# Mutating a minibinder against a HIT domain protein

The target, a HIT domain-containing protein from Chloroflexota: MCNDPMFTEEGSGHPQVIARLDVSKAILNRDWQFFKGSTILVFQDHMKELHHLSTEMQHRFVDDAARMAAALEKTFPDIKLNHGLFGNTEPHLHWHMILRRETDPSPRTTIWEADFPNVPQSDEDFRSLAAEIRRNL

The starting design, a 74-residue minibinder: PPPRRSSDWSDNETYLRWFDLWFDDDLSAEEFIAEALDDPDFDEEAMRRFLRFFGGVSDEEFREYMEEVREELR

Computed backbone of the complex, before any changes:
Amino acid sequence: MCNDPMFTEEGSGHPQVIARLDVSKAILNRDWQFFKGSTILVFQDHMKELHHLSTEMQHRFVDDAARMAAALEKTFPDIKLNHGLFGNTEPHLHWHMILRRETDPSPRTTIWEADFPNVPQSDEDFRSLAAEIRRNL
Amino acid sequence: PPPRRSSDWSDNETYLRWFDLWFDDDLSAEEFIAEALDDPDFDEEAMRRFLRFFGGVSDEEFREYMEEVREELR
Repeated sequence: MCNDPMFTEEGSGHPQVIARLDVSKAILNRDWQFFKGSTILVFQDHMKELHHLSTEMQHRFVDDAARMAAALEKTFPDIKLNHGLFGNTEPHLHWHMILRRETDPSPRTTIWEADFPNVPQSDEDFRSLAAEIRRNL
Repeated sequence: PPPRRSSDWSDNETYLRWFDLWFDDDLSAEEFIAEALDDPDFDEEAMRRFLRFFGGVSDEEFREYMEEVREELR
């Protein structure tokens, strides 16, 4: 029996989890941390498209997105958020928030128009970043 | 017409159980794998894809975690 839990007390045992919101769970996007703070909201129910949700759930999911976007702007000043709902690889409904900066390569275009390096993050790096964002919710 | 979605693995009962566990519980990746290994239909490649997206686990980390969990359960 392992005496040390494999998870932390703050927010989740998965180090990239920021918070549980009203109808979604917010996680850091490990693949897109060149755009530091980039975040995904994962909808609570097994739904694949925004327009498949009831009107009430649509509104609550958009409210979650707005709340997270505000927290990201407080945490990272001088960003422009790019929002996206894609679903081509992972079909479960999720909402991307990508943090663009004037210092990006091609900062006035979409992220698909330039190459970005992978920026590996340790679990401790993710826990620290998630905690910083969480404090601004 | 919209992209094809037939044969979508996210409709699989095992996937749905993993999603519910992930969404509702704050398990580490290793704890998650240990819970899921008891599934009679456990598929390591499916778990790798799941944890890559939801858990942020790289392929190398996944191999390490699988090795550690299997050693702990012996």

The site spans target strands, including K25, I27, I40, V42 and H94, and loops, including H14, Q44, H46, K48, E90 and P91. The binder meets it mainly with helices 1 and 3 and nearby loops. All structures and outcomes here are computed predictions, with nothing measured in a lab. Each trial mutates the baseline, the best design so far.

## Trial 1: F53Y, F54R, G56N

Problem: What happens when F53Y and F54R in helix 3 join G56N in the following loop?

Solution: The predicted loss is large, with no reliable pose. Binder F53 and F54 normally rest against target I40, V42, E90 and H94, while G56's backbone hydrogen-bonds to target R30. Added polarity may suit this partly hydrophobic patch poorly, but no single mutation can be blamed.

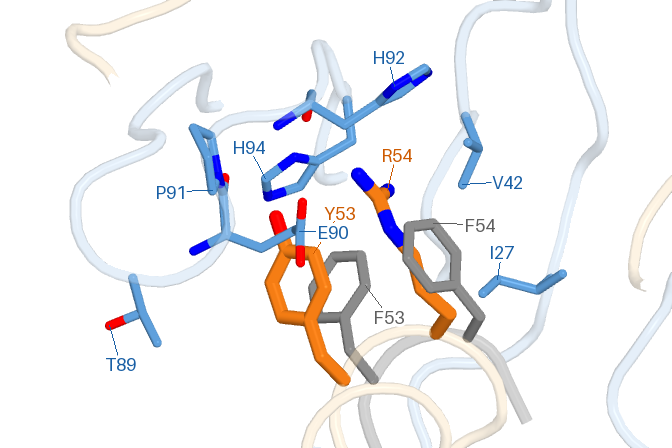
F54R and F53Y, overlaid on the earlier pose near target I40, V42, E90 and H94, with old side chains gray, new ones orange and target residues blue. Dashes in these pictures mark polar contacts in a single prediction; the text counts only contacts that most of the models share.

## Trial 2: D20R

Problem: How does reversing a charge in helix 1 with D20R fare?

Solution: It brings a predicted gain. The aspartate hydrogen-bonds to target H46, whereas the arginine hydrogen-bonds to the backbone of target Q44 and forms a salt bridge with target D45. A long, positive side chain probably suits this acidic spot better. Target H46 also trades its contact with binder F19 for contacts with S10 and Y15. D20R enters the baseline.

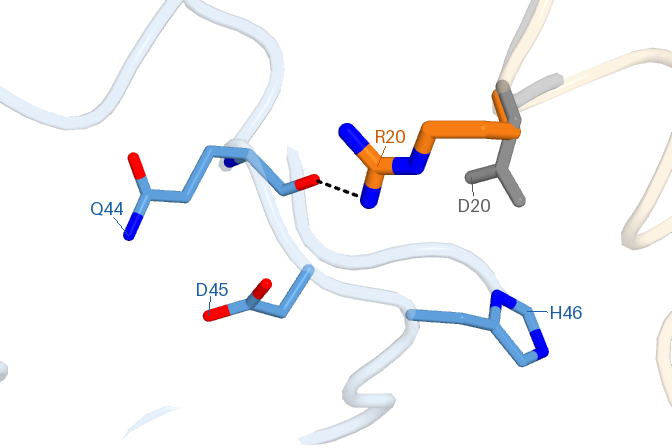
D20R beside target Q44, D45 and H46.

## Trial 3: W22F

Problem: What does W22F, a smaller aromatic in helix 1, do?

Solution: A large predicted loss follows. The tryptophan lies against target H14, K25, I27 and V42, and its backbone hydrogen-bonds to K25. Phenylalanine keeps only H14, the pose shifts, and binder S10 and D11 lose their contacts. One ring seems too small to span this surface.

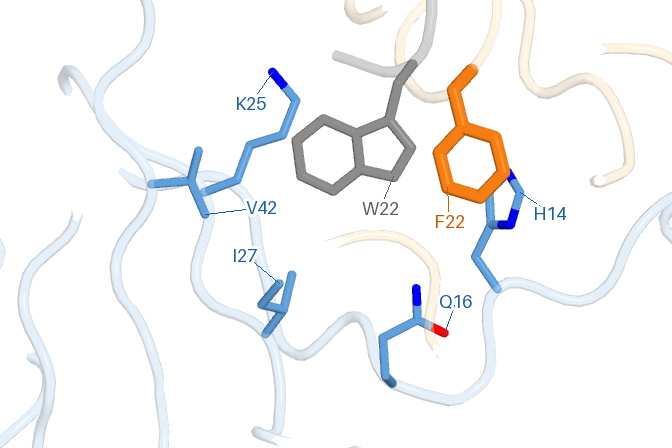
W22F among target H14, K25, I27 and V42.

## Trial 4: Y15T

Problem: How does the design respond to Y15T in helix 1?

Solution: It suffers a large predicted loss. The tyrosine packs against target H46 and E90 and hydrogen-bonds to E90. Threonine also has a hydroxyl but makes no lasting contact, probably for lack of reach. Binder W9 picks up a bond to target E90, which does not make up the difference.

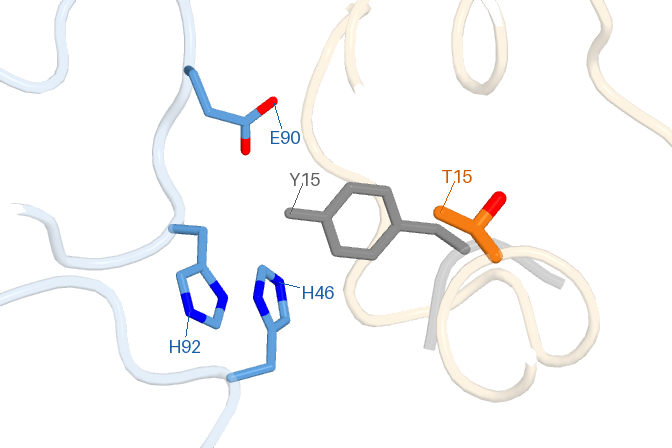
Y15T near target H46, E90 and H92.

## Trial 5: F19G, D26N

Problem: What comes of pairing F19G in helix 1 with D26N in the next loop?

Solution: The pair causes a large predicted loss and leaves the pose uncertain. Binder F19 covers target V42, Q44 and H92, while D26 only grazes target G13 and K25. Glycine removes the ring and tends to destabilize helices, making it the likelier cause, though neither mutation is tested alone.

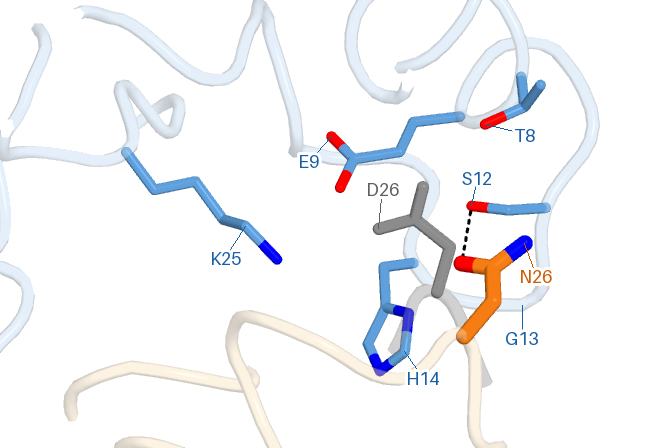
D26N near target S12, G13, H14 and K25.

## Trial 6: D26S

Problem: What is the effect of D26S alone in that loop?

Solution: The outcome is a predicted loss. The aspartate's faint contact with target G13 and K25 gives way to an equally faint one with target G11. These contacts explain little, though the negative charge may be useful near the target's lysine.

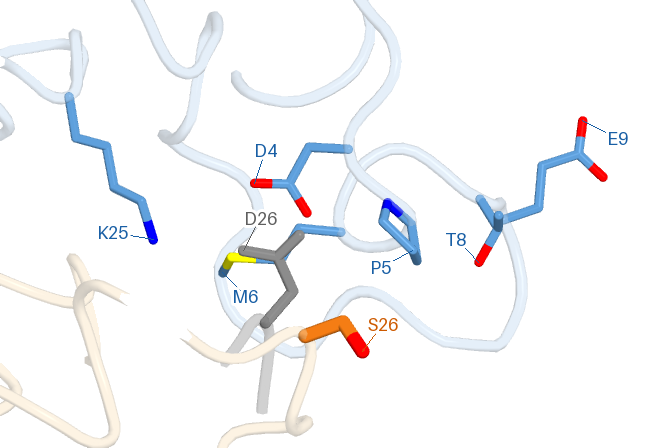
D26S near target M6, T8, E9 and K25.

## Trial 7: S10T, G55Y

Problem: How do S10T, in the loop before helix 1, and G55Y, in helix 3, fare together?

Solution: Together they yield a predicted gain. Threonine keeps serine's backbone bond to target H46 and its contact with target P91, adding packing and another hydrogen bond at H46. Tyrosine gives up glycine's backbone bond to target Q16 but leans on target H14. Both add surface against a histidine, and either could be responsible. Both join the baseline.

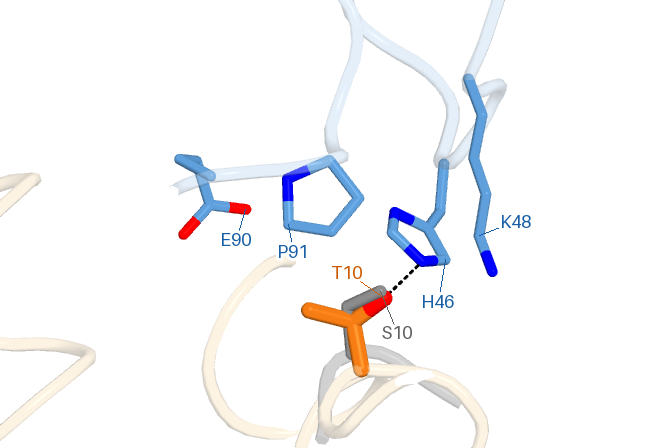
S10T beside target H46, K48, E90 and P91.

## Trial 8: W9Y, E31L, E72A

Problem: What follows from W9Y in the first loop, E31L in helix 2 and E72A in helix 4?

Solution: The three produce a predicted gain. Binder W9 hydrogen-bonds to the backbone of target T89, whereas Y9 bonds to target E90 and packs against E90 and P91. Neither glutamate holds a steady contact, but L31 meets target F7 and S12, and A72 meets target D4 and F7.

Nonpolar side chains plausibly give the target's F7 ring a better resting place, although the credit cannot be divided. All three mutations are carried forward.

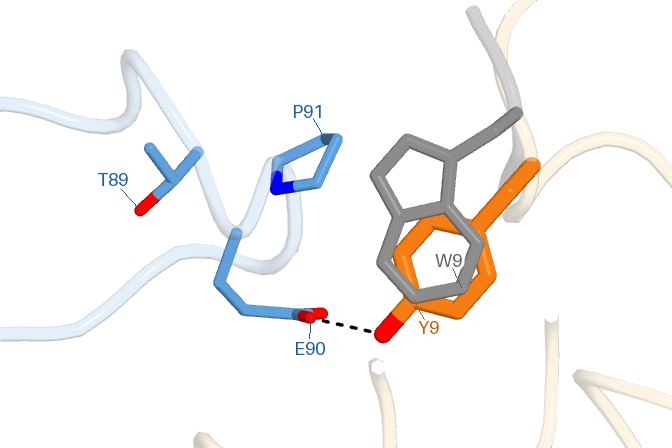
W9Y beside target T89, E90 and P91.

## Trial 9: T10I, F19Q

Problem: What happens with T10I in the first loop and F19Q in helix 1?

Solution: The design takes a large predicted loss. Lacking threonine's hydroxyl, I10 loses the hydrogen bond to target H46 and merely brushes H46 and K48. Q19 keeps target H92 and bonds to the backbone of target Q44, but loses phenylalanine's packing on V42 and Q44. Binder D8 and Y9 also lose contacts. Either mutation could account for the result.

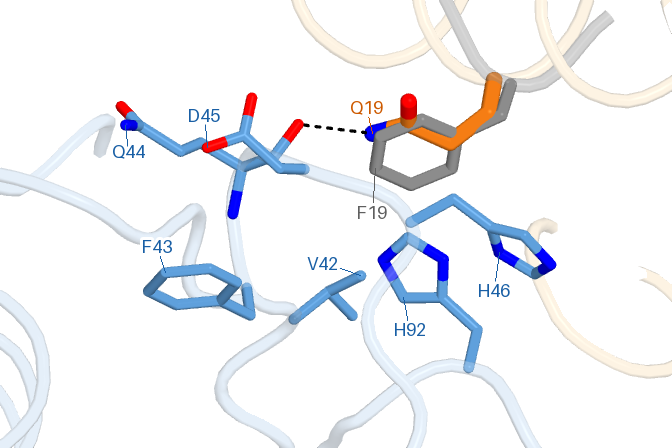
F19Q among target V42, Q44, H46 and H92.

## Trial 10: D26A

Problem: How does D26A, in the loop after helix 1, affect the present baseline?

Solution: The predicted loss is large. In this baseline, binder D26 forms salt bridges with target R20 and K25, touches target V17 and shares a backbone hydrogen bond with target H14. Alanine holds none of these, and the pose shifts. Together with D26S, this suggests that the negative charge matters here.

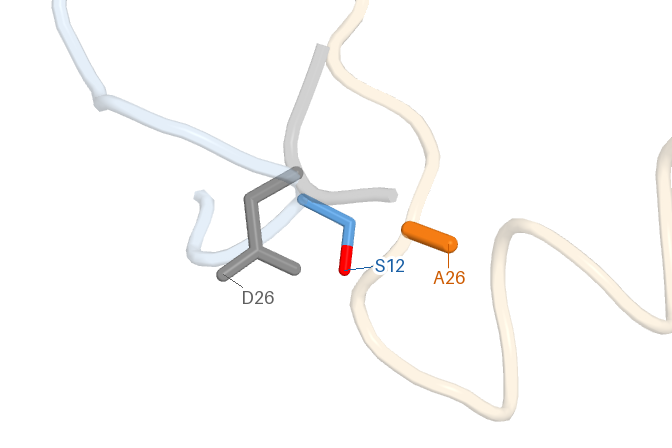
D26A near target S12, with the old binder overlaid on the new pose.

## Trial 11: W22K, E35N, E68Y

Problem: What results from W22K in helix 1, E35N in helix 2 and E68Y in helix 4?

Solution: A large predicted loss results, and no dependable pose emerges. The glutamates only skim target M1 and M6. Lysine, however, replaces the broad ring over target I27 and V42 and brings a positive charge near target K25. Given W22F, it is the main suspect, though it is not isolated.

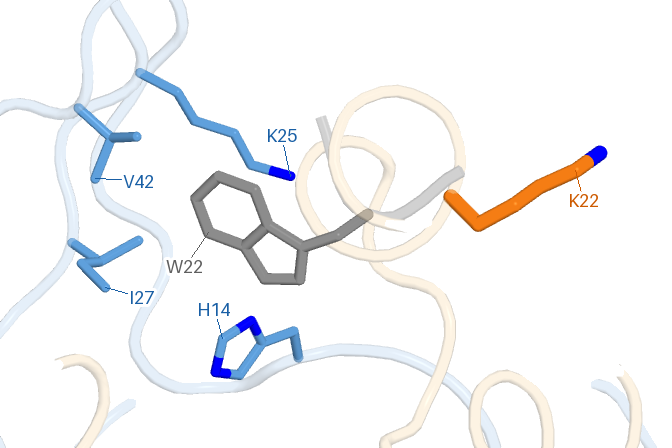
W22K, overlaid on the earlier pose, among target H14, K25, I27 and V42.

## Trial 12: W22I, F53R

Problem: How do W22I in helix 1 and F53R in helix 3 work out?

Solution: They lead to a large predicted loss, with the binder's placement unresolved. Isoleucine is hydrophobic but probably too small to cover tryptophan's patch. Arginine might pair with target E90, yet it removes the ring that packs against target I40, E90 and H94. Their separate effects are unknown.

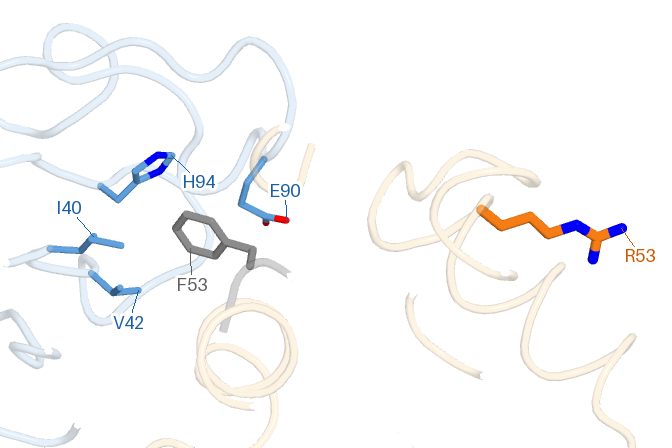
F53R, overlaid on the earlier pose, near target I40, V42, E90 and H94.

## Trial 13: D11F

Problem: What does D11F do in the loop before helix 1?

Solution: It causes a large predicted loss. Phenylalanine finds packing on target H46 and P91 but gives up aspartate's salt bridge with target K48. Binder D8 also leaves target P91, and Y9 leaves target E90. The ring seems to unsettle a loop better served by a charge pair.

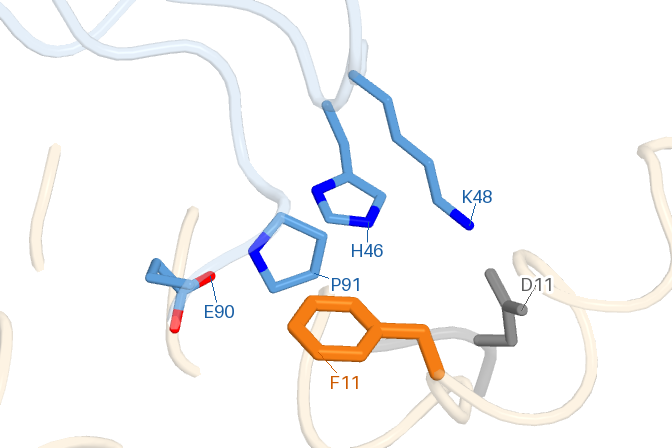
D11F near target H46, K48, E90 and P91.

## Trial 14: Y15Q

Problem: How does Y15Q fare in helix 1?

Solution: The prediction is a large loss. Glutamine can donate hydrogen bonds, but it keeps neither tyrosine's bond to target E90 nor its packing on target H46. Binder D8, T10 and D11 lose contacts too. As with Y15T, the likely missing feature is a rigid ring that holds a hydroxyl in place.

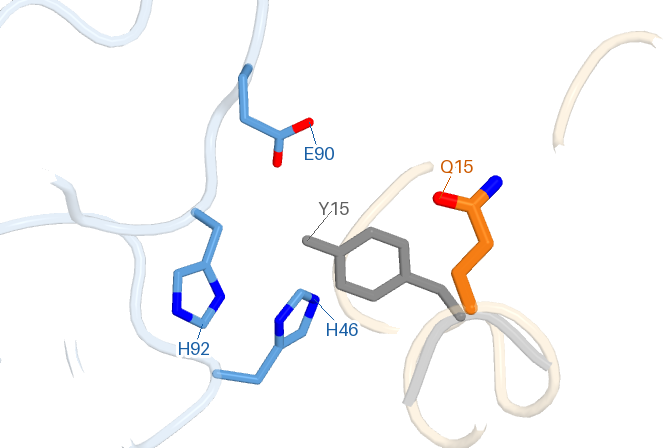
Y15Q near target H46, E90 and H92.

## Trial 15: R20F

Problem: What happens when helix 1 takes R20F?

Solution: The binder shows a large predicted loss. Its arginine hydrogen-bonds to the backbone of target Q44, which a phenylalanine side chain cannot do. The ring finds no stable partner, and the binder adopts a different pose. Both aspartate and arginine make hydrogen bonds here, so the spot appears to favor polar groups.

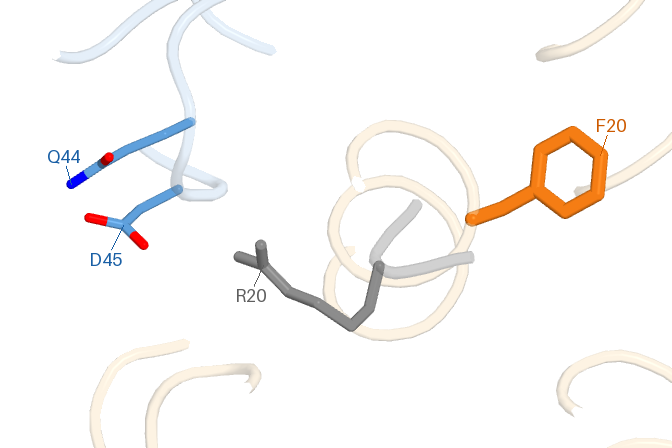
R20F beside target Q44 and D45.

## Trial 16: D8E, E30V, F54R

Problem: What comes of D8E in the first loop, E30V in helix 2 and F54R in helix 3?

Solution: This combination gives a large predicted loss and no trustworthy pose. In the baseline, binder D8 pairs with target K48 and touches P91, E30 touches target M6, and F54 packs against target E90 with a backbone bond to H14. F54R also appears in trial 1, which casts suspicion on it, but it never appears alone.

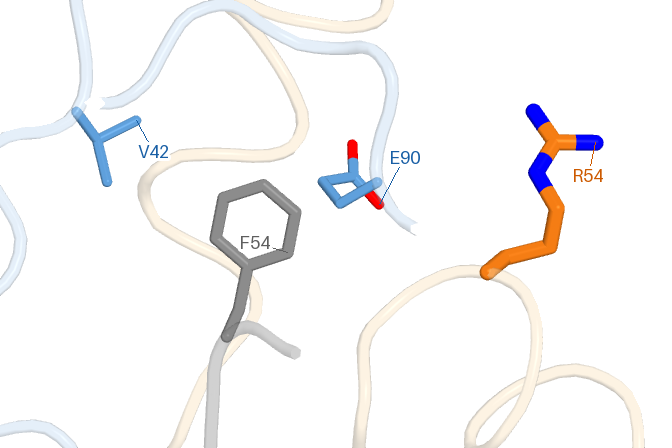
F54R, overlaid on the earlier pose, near target V42 and E90.

## Trial 17: D25E

Problem: What is the effect of D25E in the loop after helix 1?

Solution: There is essentially no predicted change. Both residues hydrogen-bond to target K25 through the backbone, which probably explains why a longer side chain matters little. Binder S28 loses its contact with target S12, and the baseline stays as it is.

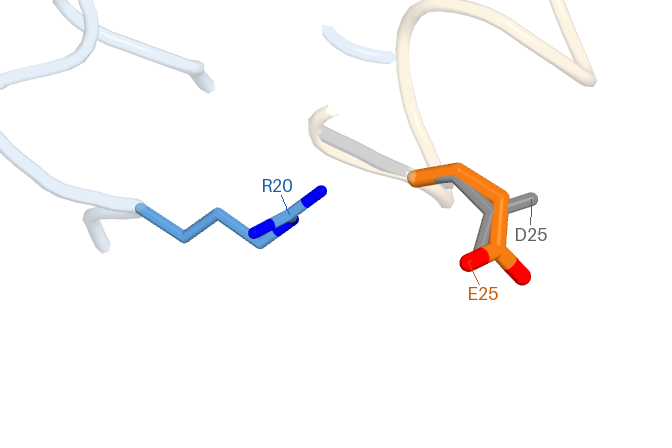
D25E near target R20.

## The resulting design

The best design is the one from trial 8, carrying W9Y, S10T, D20R, E31L, G55Y and E72A. It shows a large predicted gain over the start, and its interface is modelled with confidence.

Its sequence: PPPRRSSDYTDNETYLRWFRLWFDDDLSAELFIAEALDDPDFDEEAMRRFLRFFYGVSDEEFREYMEEVREALR

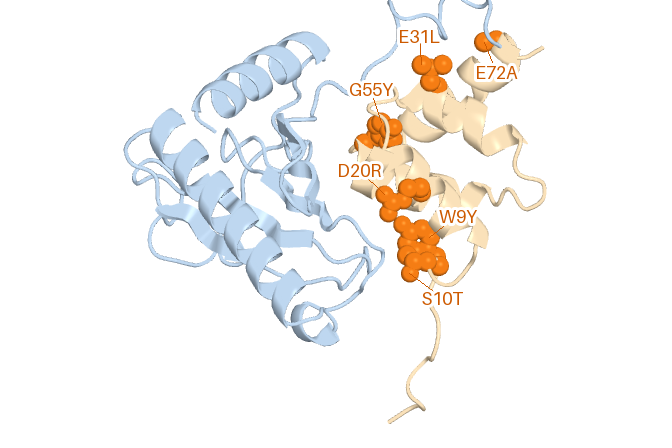
The whole final complex, with the target pale blue, the binder pale orange and side chains that differ from the start as orange spheres.

## What this target wants from a binder

The predictions favor an aromatic core with polar anchors around it. Binder position 22 prefers tryptophan across target H14, K25, I27 and V42, and position 15 prefers tyrosine between target H46 and E90. Binder F19, F23, F53 and F54 complete the core, although F23 is never mutated and the others change only in combinations.

At the edges, the predictions favor binder aspartates at 11, facing target K48, and at 26, facing target R20 and K25. Binder position 20 does best with arginine beside target Q44 and D45. With evidence only from grouped mutations, they also favor binder Y9 and T10 along target E90, P91 and H46, binder Y55 against target H14, and nonpolar residues at 31 and 72 around target F7. Binder position 25 accepts either acidic residue.

The changes to avoid are shrinking the core rings or making them polar, removing the charge at binder 11 or 26, and placing a hydrophobic ring where a salt bridge or side-chain hydrogen bond holds the binder's edge.